User: The target is a helix-turn-helix transcriptional regulator from Actinomycetes.

Target sequence: MDTAGVAADTMPTGPCARIPEGQSAFVREILERVGDKWTLLVIATLQQGVRRYSDLHHTVPGISQRMLTLTLRQLVQDGLVTRTAYAEVPPRVEYALTPLGISLLDIVGALIDWVSTHHDEIREHRTHAGQATRKSTTKPTPMNAKS

Starting minibinder sequence: PSEAELRAVFETLKAAVRRGELADPARVDELIEENMRTFDEEEVWDFLEFAAKQPEVSDAEFDKIYQFGLIAVAKGRGFDTSALKERLARM

Predicted starting complex, target first:
């Protein structure tokens, strides 16, 4: 019987209710960092094991050395990645996930899987929205128009 | 090092890159001694993070500054840096 005998609750619920009291700003900072695409891609690449800096630069699509440097420093500072420099000539620097970084892998994998599964549907929605917008938008002004 | 110290080192290295000075291994050694003598390895990485945030250097210029930082780390560990300096010279 589907009669609604349960009291209707309008109280806020969901994942945001789990944020520890007094920690919302710090939690937001963490979410910004782990939600960054370069962070996600670097973590995903490190899932396969220890990687050298040059391997990460070559493997992570489109990342510049500047962005890789920033991303790795932040990951090391947050305890998600370790940096190990070996006593070799020339020195080899390697990166690996910490246990904390490993704990994110299922989340990162789920995000990548979701994108891989749904990218065509998203593309279709953007195409239809762009078609509607294009029909209603004003033409751009030519850059070379004379005064 | 303070942000002011990091800025001063960055401005020096930026100018050196633009003048082609990092092609000379002896000049690289001078720049490390003059600017990073007291930096431990973590302070070199802090400098590289600072440099990476600066919008006025191109990615190619940053790549040279990054290689310079690797040489400084290797030198601080007592390694022979000749091959790293030759690579920087060819960049």
């Amino acid at each position: 019987m589907d009669t609604a005998g349960v009291a209707a609750d309008t109280m806020p619920t969901g994942p945001c209710a789990r944020i520890p009291e007094g920690q919302s700003a710090f939690v937001r900072e963490i979410l910004e960092r782990v939600g960054d695409k370069w962070t996600l891609l670097v973590i995903a690449t490190l899932q396969q094991g220890v990687r050298r800096y040059s391997d990460l630069h070559h493997t992570v699509p489109g990342i510049s050395q500047r962005m890789l440097t920033l991303t790795l420093r932040q990951l090391v500072q947050d305890g998600l990645v370790t940096r190990t420099a070996y006593a070799e000539v020339p020195p080899r620097v390697e990166y690996a996930l910490t246990p904390l970084g490993i704990s994110l892998l299922d989340i990162v994998g789920a995000l990548i899987d979701w994108v891989s599964t749904h990218h065509d549907e998203i593309r279709e929605h953007r195409t239809h929205a762009g078609q509607a917008t294009r029909k209603s938008t004003t033409k751009p002004t030519p850059m070379n128009a004379k005064s | 090092p303070s942000e002011a110290e990091l800025r001063a080192v960055f401005e020096t290295l930026k100018a050196a890159v633009r003048r082609g000075e990092l092609a000379d291994p002896a000049r690289v050694d001078e720049l490390i001694e003059e600017n990073m003598r007291t930096f431990d390895e973590e302070e070199v990485w802090d400098f590289l993070e600072f440099a990476a945030k600066q919008p006025e250097v191109s990615d190619a210029e940053f790549d040279k500054i990054y290689q310079f930082g690797l040489i400084a780390v290797a030198k601080g560990r007592g390694f022979d840096t000749s091959a790293l300096k030759e690579r920087l010279a060819r960049m």

Nothing here is measured; all structures and effects on binding are computed predictions.

The first candidate makes two swaps in the binder, E49S and F62A. E49 rests against target R73 and forms a salt bridge with it, while F62 lies against target Q65, R66 and T69. Does the pair raise, lower or preserve binding?

Reply: It lowers predicted binding, so the starting design remains the template, the best design so far and the base for further swaps. The candidate has no reliable placement on the target. Losing a charge pair or a large ring could matter, but the two effects cannot be separated here.

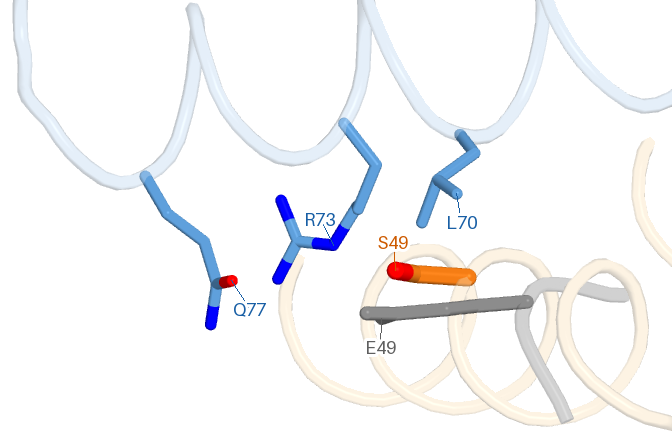
E49S near target L70, R73 and Q77, with the old side chain gray, the new one orange and target residues blue. The close-ups each come from a single predicted structure, whose polar contacts are dashed; the text follows the consensus of the predictions, so the two can differ.

User: Would F62L alone, replacing the helix 4 ring that meets target Q65, R66 and T69, tighten or loosen the grip?

Reply: Loosen it, according to the prediction, which leaves the docking uncertain. Leucine is still hydrophobic, so greasiness alone seems insufficient against this target helix.

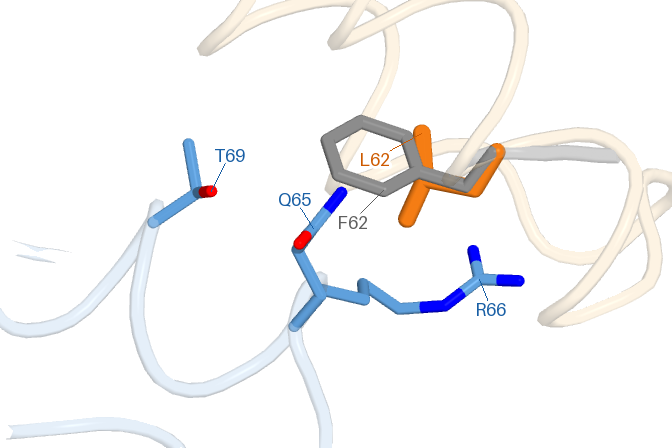
F62L overlaid on the template's pose, beside target Q65, R66 and T69.

User: Binder D59, in helix 4, forms a salt bridge with target R66. Explain what D59R does to binding.

Reply: It is predicted to impair binding, and no dependable complex emerges. Reversing the charge probably replaces attraction to target R66 with repulsion between arginines.

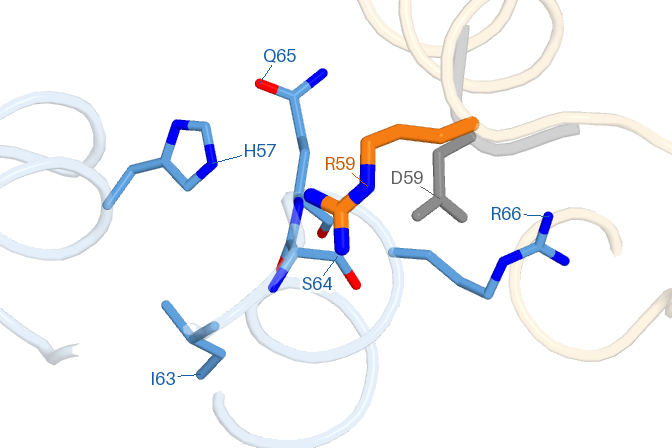
D59R overlaid on the template's pose, with target H57, I63, S64, Q65 and R66.

User: F62I puts a branched side chain where the ring touches target Q65, R66 and T69. Would it be worth keeping?

Reply: No, predicted binding declines with it. The binder's position is unresolved, but isoleucine, like leucine, lacks the broad, flat face that may suit this surface.

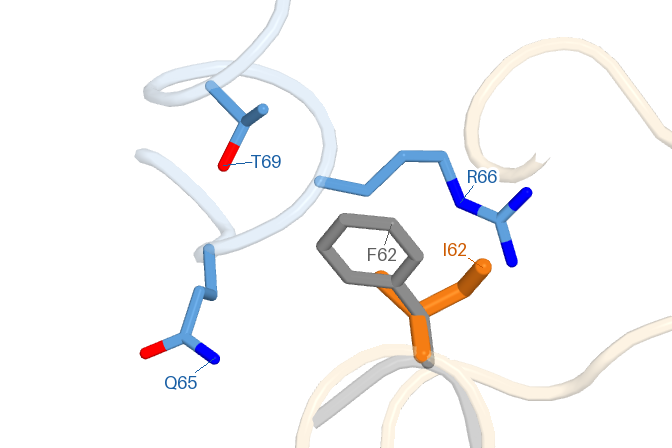
F62I superimposed on the template's pose, next to target Q65, R66 and T69.

User: Binder V57, in a loop, hydrogen-bonds through its backbone to target R66, and F62 covers target Q65, R66 and T69. Does V57M with F62L raise, lower or preserve binding?

Reply: It lowers computed binding, again without a trustworthy arrangement. F62L is already unfavorable alone, and methionine does not rescue it. The effect of V57M by itself is unknown.

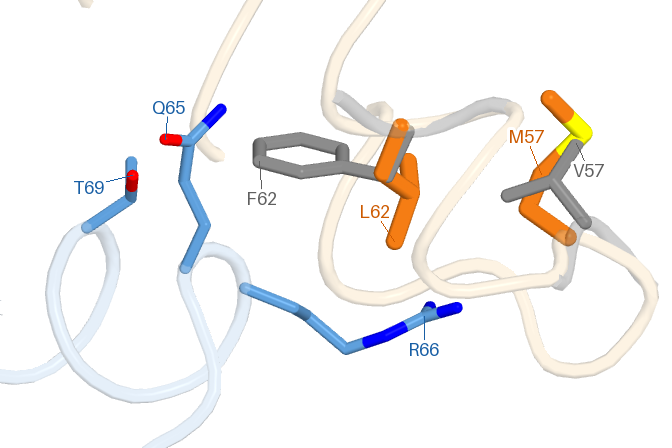
V57M and F62L laid onto the template's pose, with target Q65, R66 and T69.

User: Would F62E, putting an acid in place of the ring against target Q65, R66 and T69, tighten or loosen the grip?

Reply: The modelled grip loosens, and the new contacts cannot be assigned. Glutamate could in principle pair with target R66, but charge apparently cannot substitute for the ring's packing.

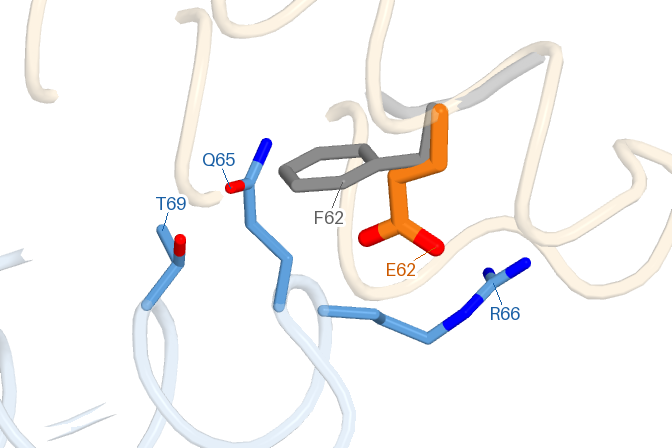
F62E laid onto the template's pose, near target Q65, R66 and T69.

User: Binder A52, in helix 3, touches target L70 and makes a backbone hydrogen bond to target R66. What does A52E do to binding?

Reply: It is expected to impair binding, so the template is still the starting design. No clear binding geometry appears. A longer, charged side chain may fit poorly beside the target's hydrophobic L70.

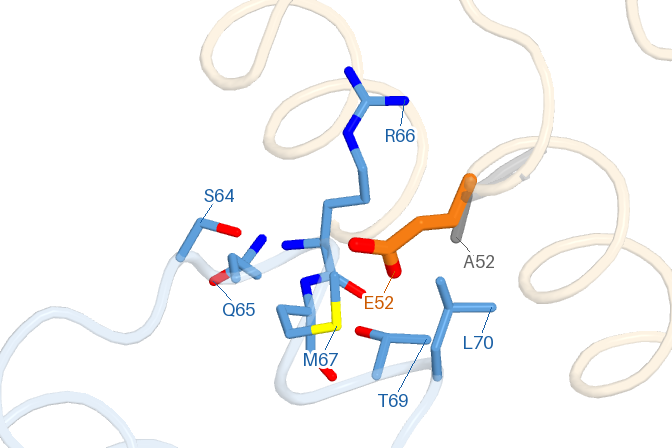
A52E overlaid on the template's pose, among target S64, Q65, R66, M67, T69 and L70.

User: Binder R77, in helix 4, leans on target A85, hydrogen-bonds to its backbone and sits near target R83. Would R77F be worth keeping?

Reply: Yes, predicted binding improves greatly, and this candidate becomes the template. F77 gives up the old contacts and settles against target A87. The likely benefits are relief of repulsion from the target's positive R83 and nonpolar packing on its loop, which together seem to outweigh the lost hydrogen bond.

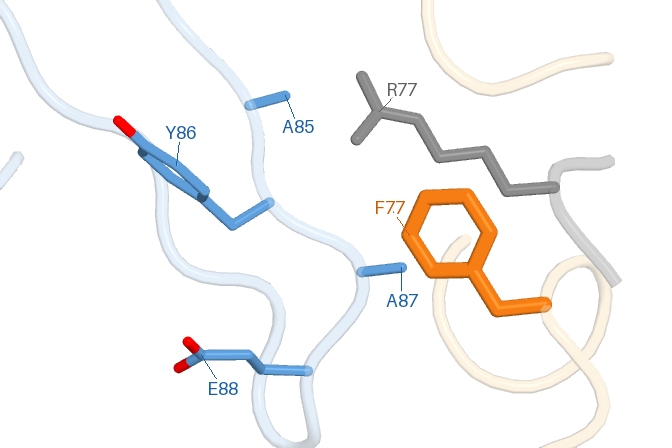
R77F beside target A85, Y86, A87 and E88.

User: In this template, W45 in helix 3 lies against target T69, R73 and R83. Does W45D raise, lower or preserve binding?

Reply: It raises predicted binding, and W45D joins R77F in the template. D45 forms salt bridges with target R73 and R83 and still presses against the latter. A small acid probably complements these arginines better than a bulky ring does.

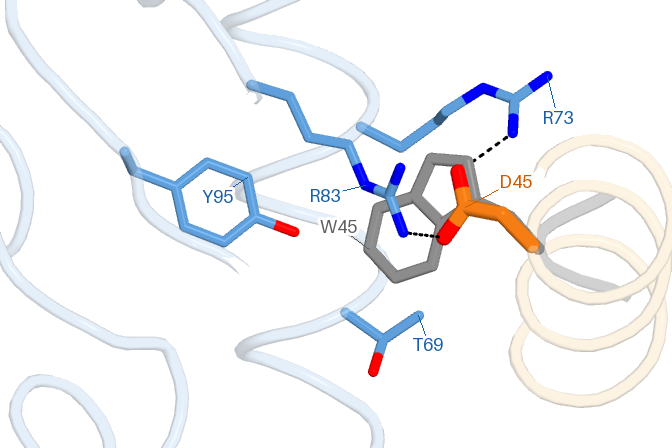
W45D with target T69, R73, R83 and Y95.

User: Binder A74, in helix 4, sits against target P91. Would A74S tighten or loosen the grip?

Reply: Neither, likely: computed binding is about the same, and the template keeps alanine. S74 only grazes target E88, V89, P90 and P91, so its hydroxyl appears to find no useful partner.

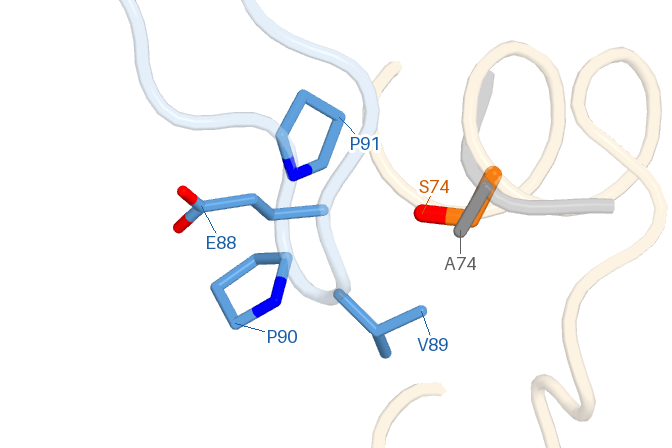
A74S near target E88, V89, P90 and P91.

User: Binder Y66, also in helix 4, contacts target Y53 and Q65. Explain what Y66V does to binding.

Reply: It impairs binding in the prediction and is not carried forward. V66 loses target Y53 and scarcely reaches Q65. Valine is probably too short to span the gap that tyrosine fills.

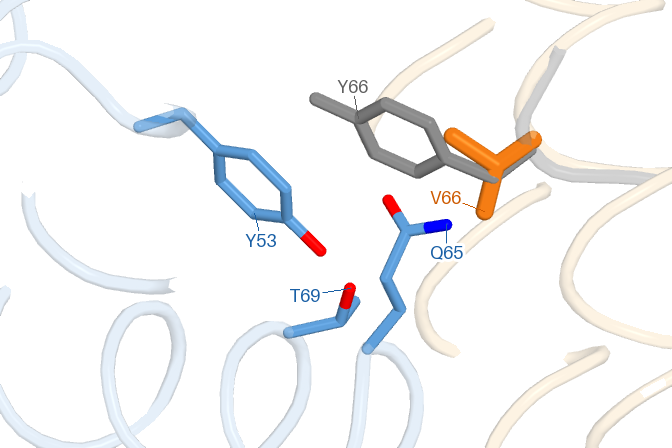
Y66V with target Y53, Q65 and T69.

User: In the current template, D59 rests on target S64, and F77 on target A87. Would D59F together with F77M be worth adopting?

Reply: No, predicted binding declines sharply, and the candidate finds no convincing position. It removes both an acid near target R66 and the ring against target A87. Either loss could contribute, but neither swap is isolated.

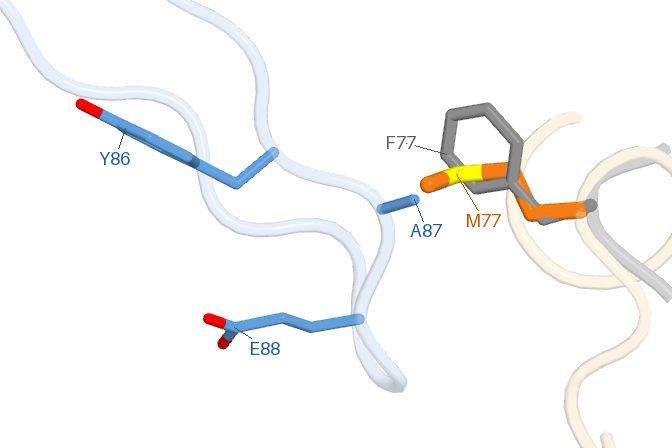
F77M superimposed on the template's pose, with target Y86, A87 and E88.

User: Binder E49, in helix 3, lies against target R73 and forms a salt bridge with it. Binder L70, in helix 4, touches target P91. Does E49V with L70Q raise, lower or preserve binding?

Reply: It raises modelled binding, and both swaps enter the template. V49 stays against target R73 without the salt bridge, while Q70 maintains the contact with target P91. These contacts do not explain the gain, and neither swap can take the credit alone.

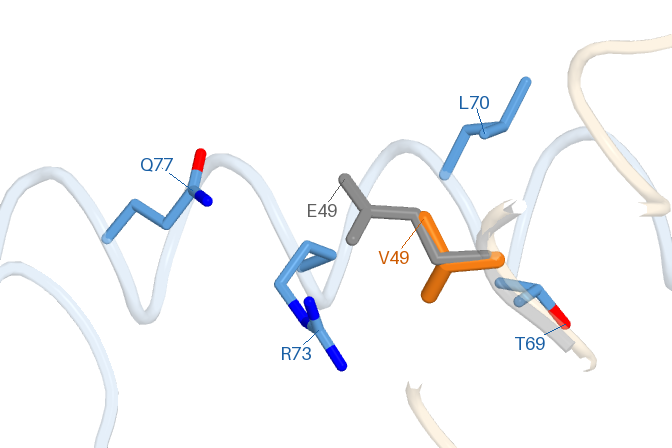
E49V beside target T69, L70, R73 and Q77.

User: Binder S58, in a loop, now just brushes target R66. Would S58L tighten or loosen the grip?

Reply: Probably neither, as predicted binding hardly moves, and the template stays. L58 makes no consistent contact with the target, suggesting that the added hydrophobic bulk has nothing to cover.

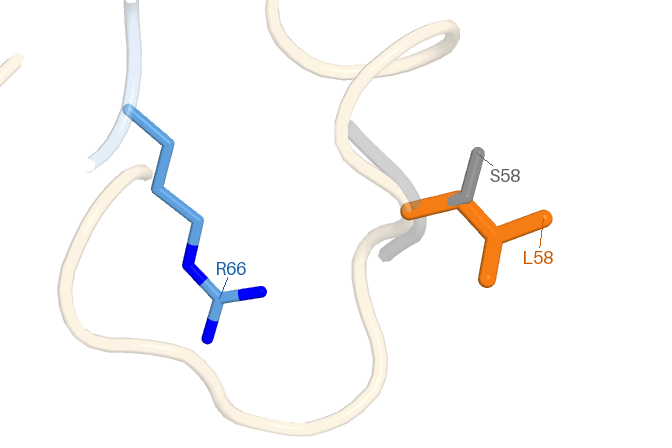
S58L near target R66.

User: What does S58T do to binding, at that same loop position on the fringe of target R66?

Reply: It leaves expected binding essentially unchanged, so serine stays. T58 also just skims target R66. Binder D59 gains a contact with target S64, with no evident benefit. The side chain at binder position 58 seems peripheral.

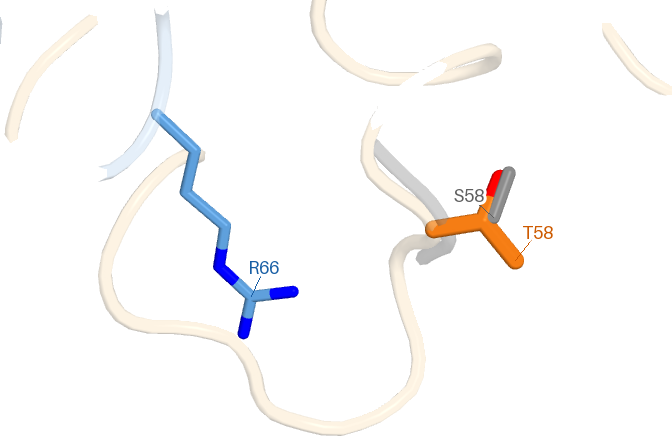
S58T near target R66.

User: F62Y adds a hydroxyl to the binder ring lying on target Q65, R66 and T69. Would it be worth keeping?

Reply: Not especially; predicted binding barely changes, and the template retains F62. Y62 keeps the same packing and adds a hydrogen bond to target T69. Binder A52 also gains contact with that threonine, while binder D63 loses its hydrogen bond to target Q65, so the changes may offset each other. Set beside leucine, isoleucine and glutamate, tyrosine suggests that the aromatic ring is what matters.

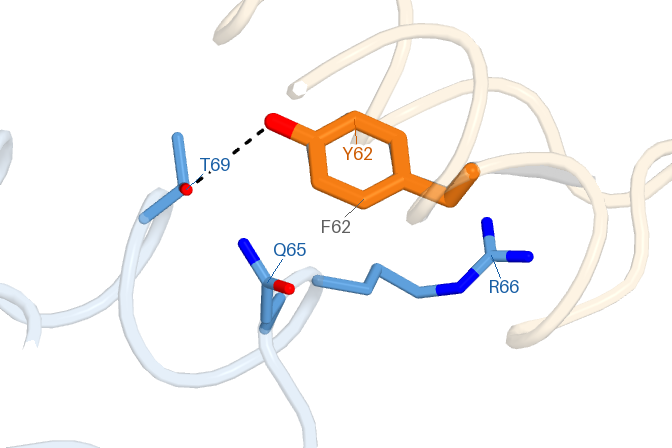
F62Y with target Q65, R66 and T69.

User: Binder F77 meets target A87, and binder L84, in helix 5, meets target V89 and P90. Does F77Y with L84F raise, lower or preserve binding?

Reply: It roughly preserves computed binding, and neither swap is adopted. Y77 touches target Y86 as well as A87, while F84 keeps leucine's partners. This target loop appears to accommodate the larger pair without rewarding it.

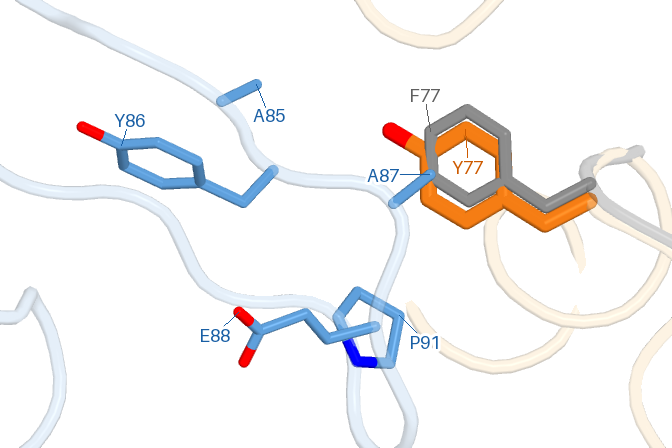
F77Y beside target A85, Y86, A87, E88 and P91.

User: Binder V49 rests against target R73, and binder D80, in a loop, has only glancing contact with target V89. Would V49Q with D80M tighten or loosen the grip?

Reply: Loosen it, by the prediction, so the template stands. Q49 still lies on target R73, M80 hardly reaches target V89, and binder A52 gains contact with target T69. The contacts offer no clear cause, and either swap could be responsible.

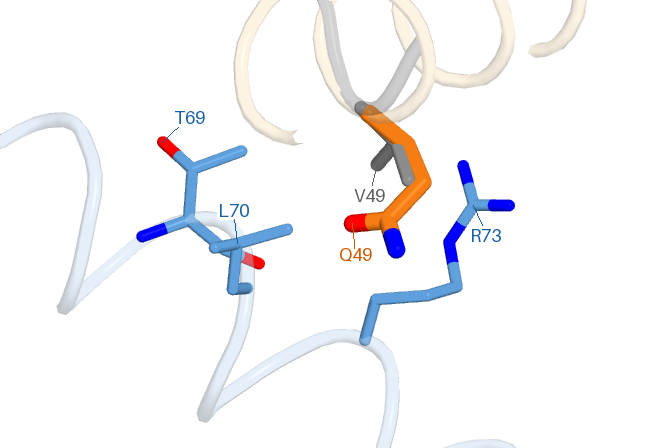
V49Q with target T69, L70 and R73.

User: Which design is best overall?

Reply: The template carrying W45D, E49V, L70Q and R77F. It is predicted to bind far better than the starting design, with a confidently modelled interface.

Its sequence: PSEAELRAVFETLKAAVRRGELADPARVDELIEENMRTFDEEEVDDFLVFAAKQPEVSDAEFDKIYQFGQIAVAKGFGFDTSALKERLARM

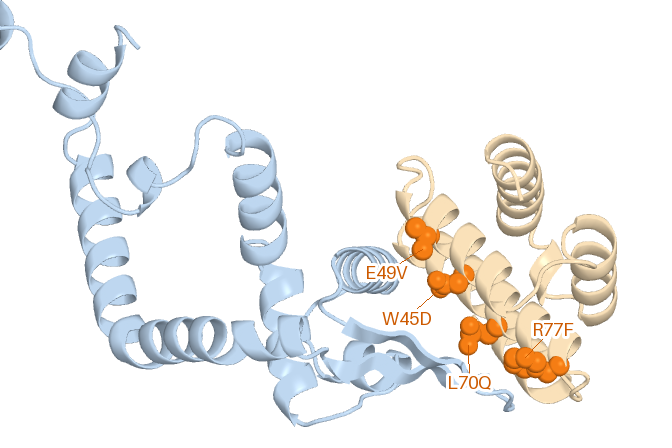
The whole final complex, with the target pale blue, the binder pale orange and side chains that differ from the start as orange spheres.

User: What does this target want from a binder?

Reply: The predictions favor acids facing the target's arginines. Binder E41 and D45 pair with target R83, binder D45 and D46 with target R73, and binder D59 with target R66. That last arginine also hydrogen-bonds to the binder's backbone at A52, Q54 and V57. Not every salt bridge is needed, since valine serves at binder position 49, at least alongside Q70.

They also favor aromatic rings on binder helix 4: phenylalanine or tyrosine at 62 against target Q65, R66 and T69, tyrosine at 66 against target Y53 and Q65, and phenylalanine at 77 against target A87. The binder's Q70, V73, A74, F79 and L84 complete a mostly nonpolar surface along the target loop from A87 to P91.

In the binder, the predictions argue against arginine at 59 or 77, a nonaromatic residue at 62, shortening Y66 to valine, and replacing the small A52 with glutamate.